Substitutions in a minibinder against an HTH asnC-type domain-containing protein

The target is an HTH asnC-type domain-containing protein.

Target sequence: MSATPYTPDSFDRAILAILQRDNATPQREIAEAVSLSAPAVQRRIKCLEETGVIRANVAVLDQARLGRPLTIMVEARVAGEQPHRVAPFRRRVQEDPAVQQCYAITGDAGFPLILTAASMEQYEAISERLFGNDDNIERFRTAVALSTLKRGLDVPLAE

Starting minibinder: MRRLRATAFARRLPDGGVQAELEYHTKSGKLSWITLRVDPGDPHFEELRALAQDPNAEPRRHPNDEAVLRLFDRILRRHGLEPLRVTARVARR

Co-folded model of the target and the binder:
């Protein structure tokens, strides 16, 4: 179901800024901070969720503490971009929990991916199942993150 | 046990960094690279730079492959990473 178009107003953006820093902030504290009643905040949050401005409420995990210390960036290049040629790859990417992100980009028929892995040996196996048996994947390039300087999904809200 | 053969080489980058590359074909025949960039101030910078080709030189594979591979491997291990299972190939000139 696609979301109904909705443009957040200044109150909505203030609420989102608080939630983006700490989604567990009590609605009463949000209401005080944005100068609305708690019921008004509740209605606005529900609307933001129903319209899809808030896409999900999930925990952010520390991958290293969970045995997946590697962040690996891959640029995969396809021979053809037609939907039917890409669909098998798209499905594999969508279904593989090692794939954190994948994008179709402008330019050279590329699909950048961000993966997590426990080891380089595991990465070899991941790369074989994602890329190895697909004739439409011409080649791929791997960069292994040595450290994480910043990783986040925050959206600037012009606070 | 070795299943992949790779060339490993390093080159100096125009901005002053050095890049090591492992180029190989997977079991399924896909061409792949693993790259590692090292900047001045990194503990391995001078050693990798000494092995590096000029950025304007004609690309070629040459006898430094094993030295680059061992250094690549040491950098990976310093960061807690295991090496890929690849064997350096002697480059043709």
């Amino acid at each position: 179901m696609s979301a109904t178009p909705y443009t957040p107003d200044s109150f909505d953006r203030a609420i989102l800024a608080i939630l983006q820093r700490d989604n567990a902030t009590p609605q009463r504290e949000i209401a005080e901070a944005v100068s609305l009643s708690a019921p008004a905040v509740q209605r606005r949050i529900k609307c933001l969720e129903e319209t899809g401005v808030i896409r999900a409420n999930v925990a952010v995990l520390d991958q290293a503490r969970l045995g997946r210390p590697l962040t690996i960036m891959v640029e995969a290049r396809v021979a053809g971009e037609q939907p039917h040629r890409v669909a098998p790859f798209r499905r594999r990417v969508q279904e593989d929990p090692a794939v954190q992100q994948c994008y179709a980009i402008t330019g050279d028929a590329g699909f950048p991916l961000i993966l997590t892995a426990a080891s380089m040996e595991q990465y070899e196996a991941i790369s074989e199942r994602l890329f190895g048996n697909d004739d439409n994947i011409e080649r791929f390039r791997t960069a292994v993150a040595l450290s994480t300087l910043k990783r986040g999904l925050d959206v600037p809200l012009a606070e | 046990m070795r299943r992949l053969r790779a060339t490993a080489f390093a080159r100096r980058l125009p901005d002053g960094g050095v890049q090591a590359e492992l180029e190989y074909h997977t079991k399924s025949g896909k061409l792949s690279w693993i790259t590692l960039r090292v900047d001045p101030g990194d503990p391995h910078f001078e050693e990798l730079r000494a092995l590096a080709q000029d950025p304007n030189a004609e690309p070629r594979r040459h006898p430094n492959d094993e030295a680059v591979l061992r250094l690549f491997d040491r950098i990976l291990r310093r960061h807690g990473l295991e090496p890929l299972r690849v064997t350096a190939r002697v480059a043709r000139r």

All structures here are predicted, and every verdict on binding is computed from them rather than measured.

The first mutant combines W33E and T35L in the binder's third strand with R85H in a loop. The starting design, our first incumbent, cannot be placed reliably on the target, so the old residues have no known partners. Relative to it, the predicted interaction is neither stronger nor weaker, and the incumbent stays. Glu33 forms salt bridges with target Arg139 and Arg141, Leu35 rests against Arg141, and His85 finds no lasting partner. The backbone pairs with target Phe140 and Thr142, but these plausible contacts bring no clear gain.

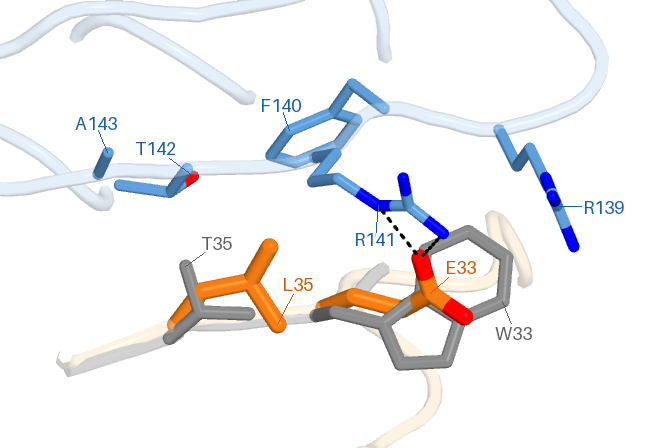
W33E and T35L near target Arg139 to Ala143, with old side chains gray, new ones orange and target residues blue. The close-ups each come from a single predicted structure, whose polar contacts are dashed; the discussion ignores those that don't recur across predictions.

Next come L31D and S32F in the third strand, with loop substitution R85I, again at positions with no known contacts. Judged against the incumbent, they diminish predicted binding and are dropped. This mutant's placement is also uncertain, so contacts cannot explain the loss.

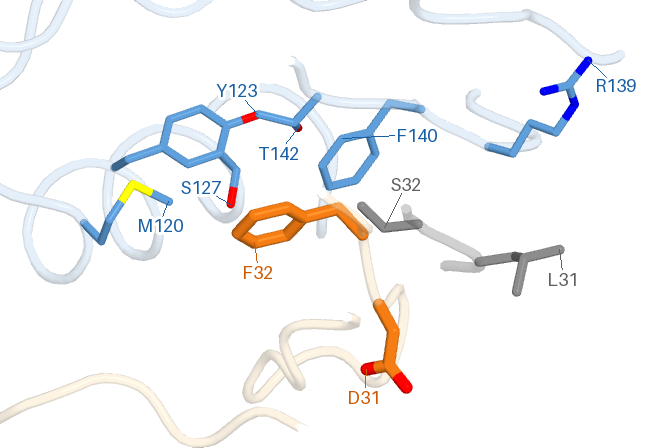
L31D and S32F with target Tyr123, Arg139, Phe140 and Thr142.

L84V shortens a binder loop residue whose partners are likewise unknown. Its affinity is estimated to be lower than the incumbent's, and it is discarded. No dependable complex emerges, so the idea that valine reaches too short a distance is only a guess.

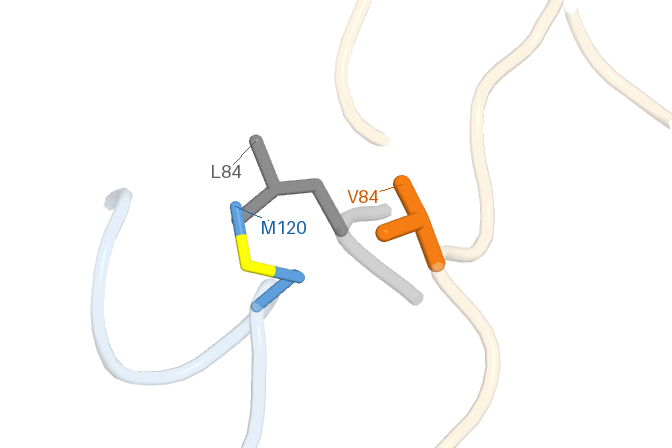
L84V beside target Met120, with the old binder superimposed on the new pose.

L76M, in the binder's second helix, and L84M replace two leucines that have no established contacts. The pair strengthens the predicted interaction, and this mutant becomes the incumbent. Both methionines lie against target Met120, and Met76 also reaches target Val144. Their long, flexible side chains probably fit this hydrophobic patch well, although neither can be credited alone.

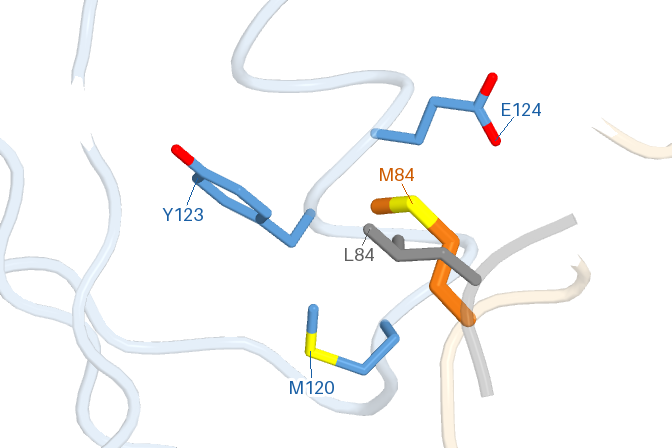
L84M with target Met120, Tyr123 and Glu124.

W33F, I34L and T35S alter the third strand. Binder Trp33 lies against target Arg139 and Arg141, Ile34 touches target Met120 and Thr142, and Thr35 hydrogen-bonds to the backbone of Thr142. The three confer no change in predicted binding and are not kept. Phe33 gives up Arg139 and Ser35 loses one hydrogen bond, while Leu34 keeps both partners. The backbone pairing between binder and target strands survives, which may explain the tolerance.

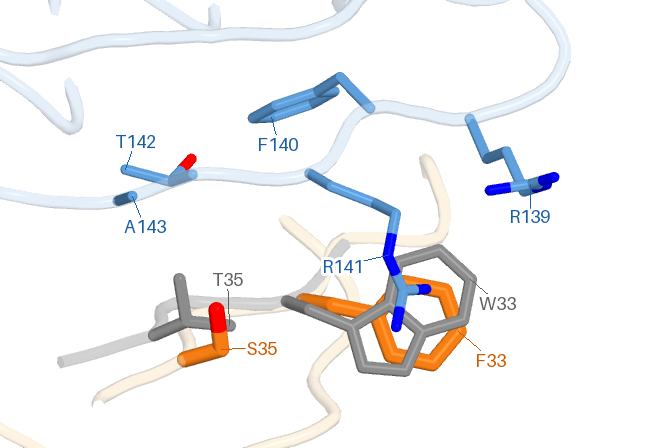
W33F and T35S along target Arg139 to Ala143.

T35S is next paired with H79L in the second helix. Binder Thr35 bonds to target Thr142, while His79 touches target Leu146 and hydrogen-bonds to its backbone. Estimated affinity is close to that of the incumbent, which stays. Ser35 retains the backbone pairing and Leu79 still touches Leu146, so the two lost side-chain hydrogen bonds seem dispensable, or are offset by new packing nearby.

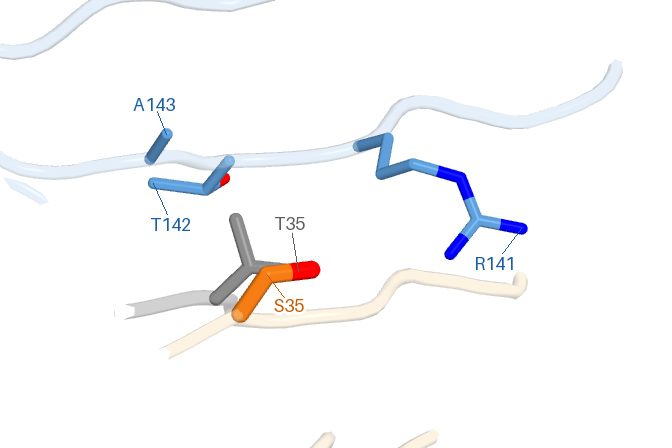
T35S with target Arg141, Thr142 and Ala143.

K30E and T35V both fall in the third strand. Binder Lys30 rests on target Gly132 and hydrogen-bonds to the backbone of Asp134 and Ile137, and Thr35 bonds to target Thr142. The predicted interaction becomes much weaker, and the mutant is rejected. It no longer docks convincingly. Glutamate cannot donate hydrogen bonds to backbone carbonyls as lysine does, and it brings negative charge to an acidic loop. That is a likely cause, but valine also removes a hydroxyl, and the effects are not separated.

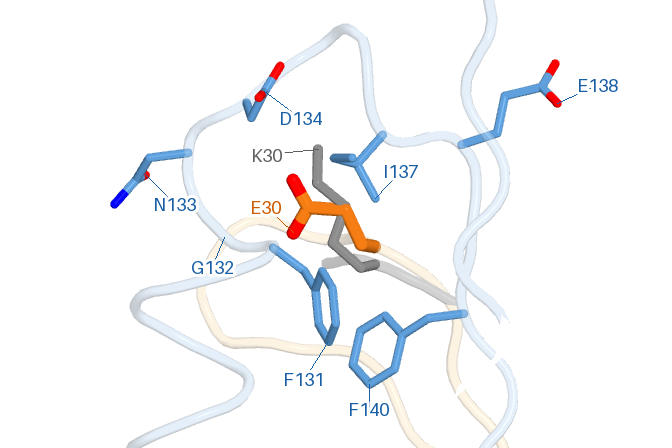
K30E beside target Phe131 to Glu138 and Phe140.

I75L changes a second-helix residue that touches target Leu146, and M84L restores the original leucine where methionine meets target Met120. Together they diminish modelled binding, so the incumbent stands. Leu75 has no consistent contact, whereas Leu84 still reaches Met120. Either the lost Leu146 contact or a poorer fit at 84 could be responsible.

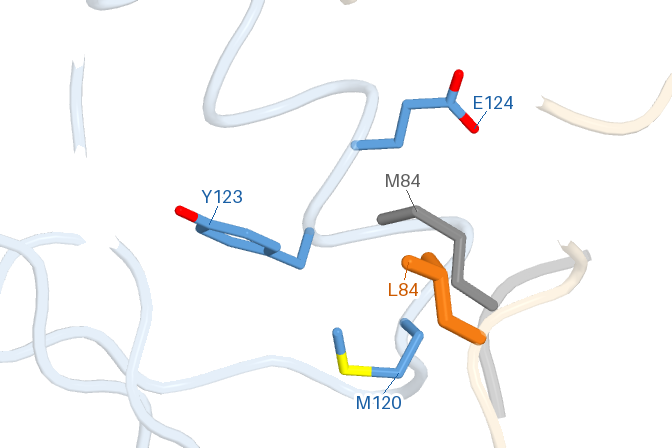
M84L with target Met120, Tyr123 and Glu124.

S32H now joins W33F and I34L. Binder Ser32 touches target Phe140 and bonds to its backbone, Trp33 lies on target Arg139 and Arg141, and Ile34 meets target Met120 and Thr142. Affinity is estimated to be higher, and all three pass into the new incumbent. His32 contacts Phe140 and hydrogen-bonds to Thr142, Phe33 keeps both arginines, and Leu34 keeps only Thr142. Binder Leu31 gains a backbone bond to target Glu138, extending the strand pairing. W33F and I34L were neutral alongside T35S, so His32 or the retained Thr35 may make the difference.

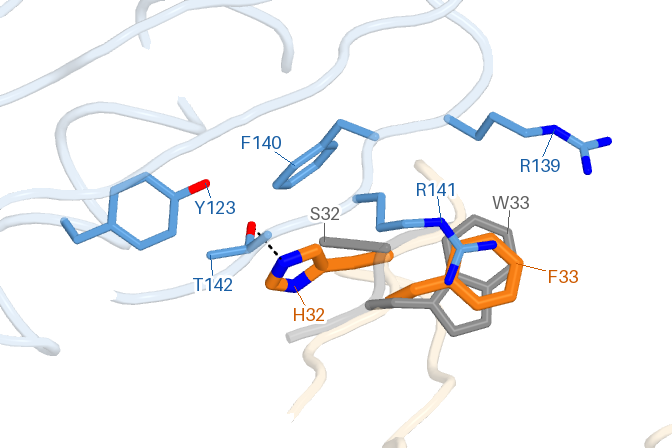
S32H and W33F with target Tyr123 and Arg139 to Thr142.

E82Y replaces a binder loop glutamate that bonds to the backbone of target Glu121 while sitting near its negative charge. The predicted interaction is about as strong as before, and Glu82 stays. Tyr82 only grazes target Met120. Relief from repulsion may roughly cancel the lost hydrogen bond.

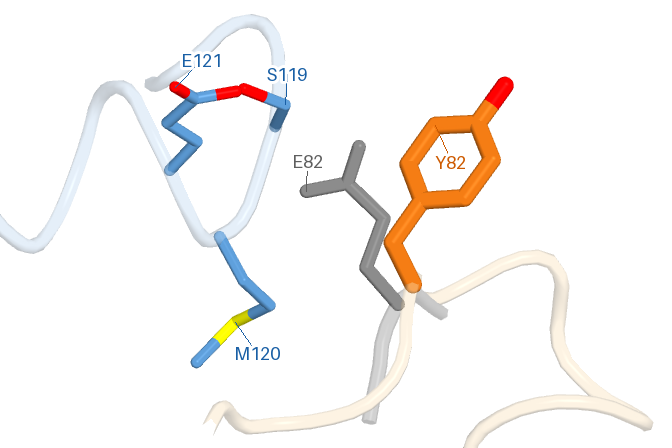
E82Y with target Ser119, Met120 and Glu121.

F33Y adds a hydroxyl to the binder ring that lies on target Arg139 and Arg141, and M76V shortens a helix residue touching target Met120. The pair confers diminished predicted binding and is dropped. Tyr33 keeps its backbone bonds and Arg141 but loses Arg139, and Val76 makes no steady contact. Valine is probably too short for the Met120 patch, though tyrosine may share the blame.

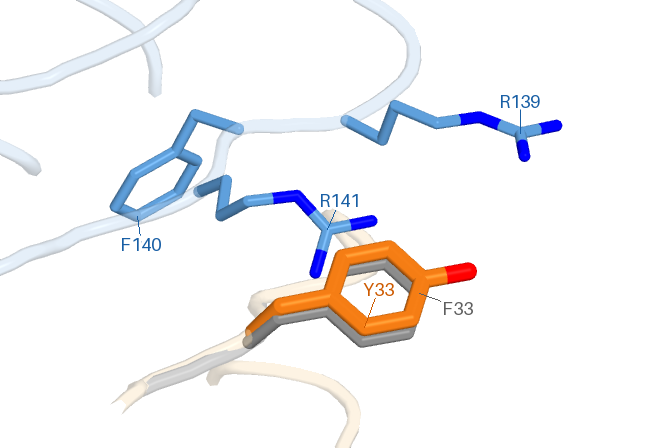
F33Y with target Arg139, Phe140 and Arg141.

K27R, R61Y and L81I all lie in binder loops. Lys27 brushes target Glu128, Arg61 has no regular partner, and Leu81 touches target Leu70 and Val144. This mutant's estimated affinity exceeds the incumbent's, and it takes over. Arg27 and neighboring Ser28 now bond to Glu128 through their backbones, while Ile81 keeps Leu70 and trades Val144 for target Met120. Tyr61 remains out of contact. A better-seated loop and fuller coverage of Met120 are both plausible reasons.

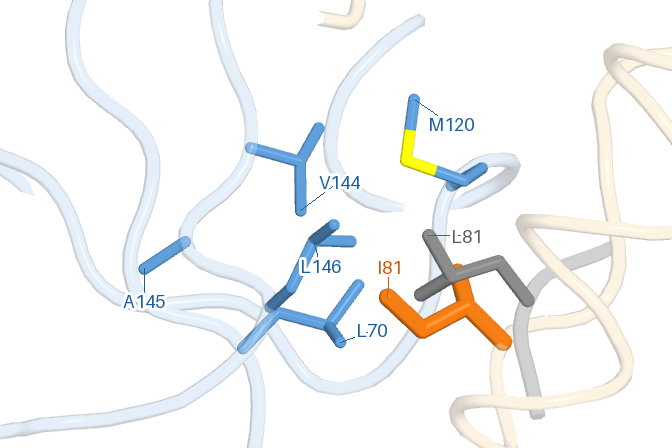
L81I with target Leu70, Met120 and Val144 to Leu146.

T26S removes one methyl group from a residue in the binder's second strand that rests against target Phe140. Relative to the incumbent, the predicted interaction weakens, so threonine stays. Ser26 hydrogen-bonds to target Glu128 but leaves Phe140, and binder Leu31 loses its backbone bond to target Glu138. Because this substitution comes alone, it suggests that a small nonpolar contact here is worth more than the hydrogen bond replacing it.

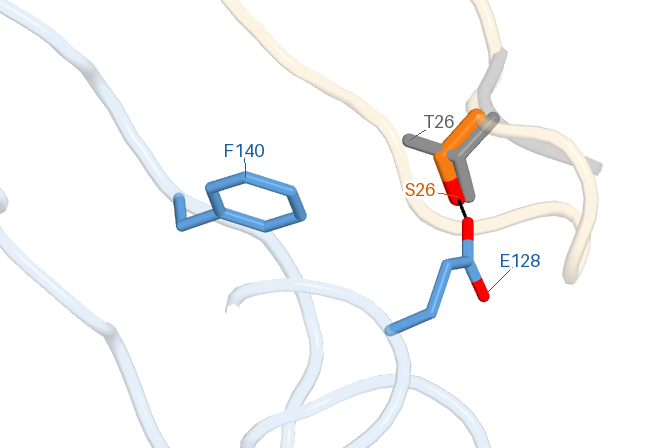
T26S with target Glu128 and Phe140.

T26N comes with F33L and L34I. Binder Thr26 touches target Phe140, Phe33 covers target Arg139 and Arg141, and Leu34 again meets target Met120 and Thr142. The modelled consequence is a large loss of binding, and none is kept. Like serine, Asn26 exchanges Phe140 for Glu128. Leu33 also loses Arg139, and Ile34 loses Met120. Thinner packing at three sites probably adds up, even though the backbone bonds of residue 33 remain.

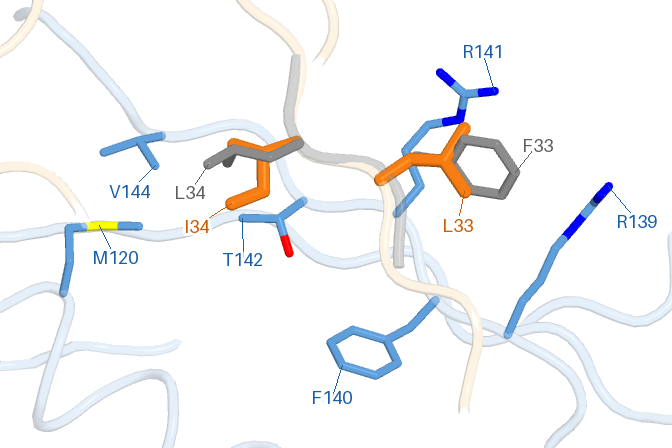
F33L and L34I with target Met120, Arg139 to Thr142 and Val144.

H32A removes a third-strand ring that touches target Phe140 and Thr142 and hydrogen-bonds to the latter. Judged against the incumbent, it improves predicted binding and is kept. Ala32 touches only Phe140, so the histidine's extra contacts are evidently unnecessary. Binder Thr26 gains a hydrogen bond to target Glu128 while keeping Phe140, and Ser28 gains one to the backbone of target Gly132. The smaller side chain may let that loop settle closer. The bond from binder Leu31 to target Glu138 disappears, as in both mutants at 26, so its loss need not be costly.

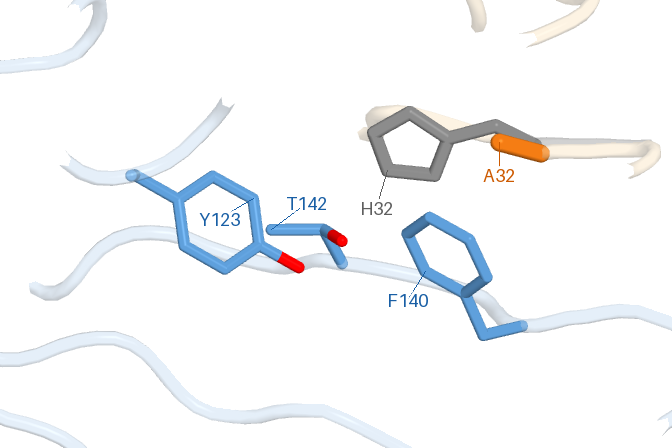
H32A with target Tyr123, Phe140 and Thr142.

This last mutant is the best overall, with a confidently modelled interface and far better predicted binding than the start. It carries K27R, S32A, W33F, I34L, R61Y, L76M, L81I and L84M.

Final minibinder: MRRLRATAFARRLPDGGVQAELEYHTRSGKLAFLTLRVDPGDPHFEELRALAQDPNAEPRYHPNDEAVLRLFDRIMRRHGIEPMRVTARVARR

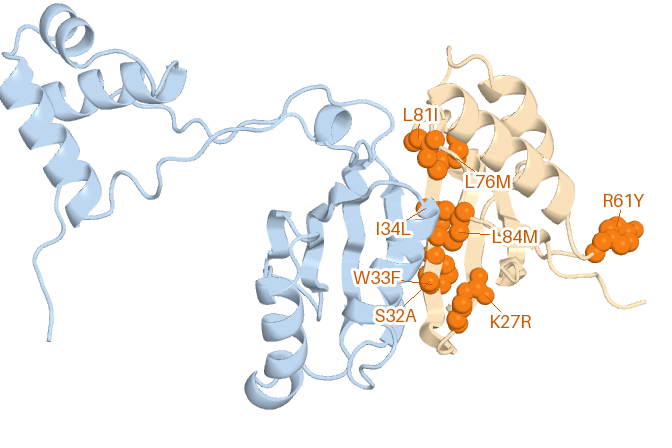
The final complex, with the target pale blue, the binder pale orange and side chains that differ from the start as orange spheres.

The predictions favor a binder strand, residues 31 to 35, that pairs its backbone with target Phe140 and Thr142. They favor phenylalanine or tryptophan at binder position 33, across target Arg139 and Arg141, and alanine over histidine at 32. Target Phe140 is best served by threonine at binder position 26. Next to it, binder Arg27 and Ser28 engage target Glu124 and Glu128, and Lys30 donates hydrogen bonds to the target backbone at Asp134 and Ile137. Target Met120 calls for a hydrophobic cluster, supplied by binder Leu34, Met76, Ile81 and Met84.

The predictions argue against serine at 26 and valine at 84. Less certainly, since these changes came with others, they disfavor an acid at 30, asparagine at 26, leucine or tyrosine at 33, leucine at 75 and valine at 76. Above all, they favor keeping the packing around target Phe140 and Met120 over trading it for additional polar contacts.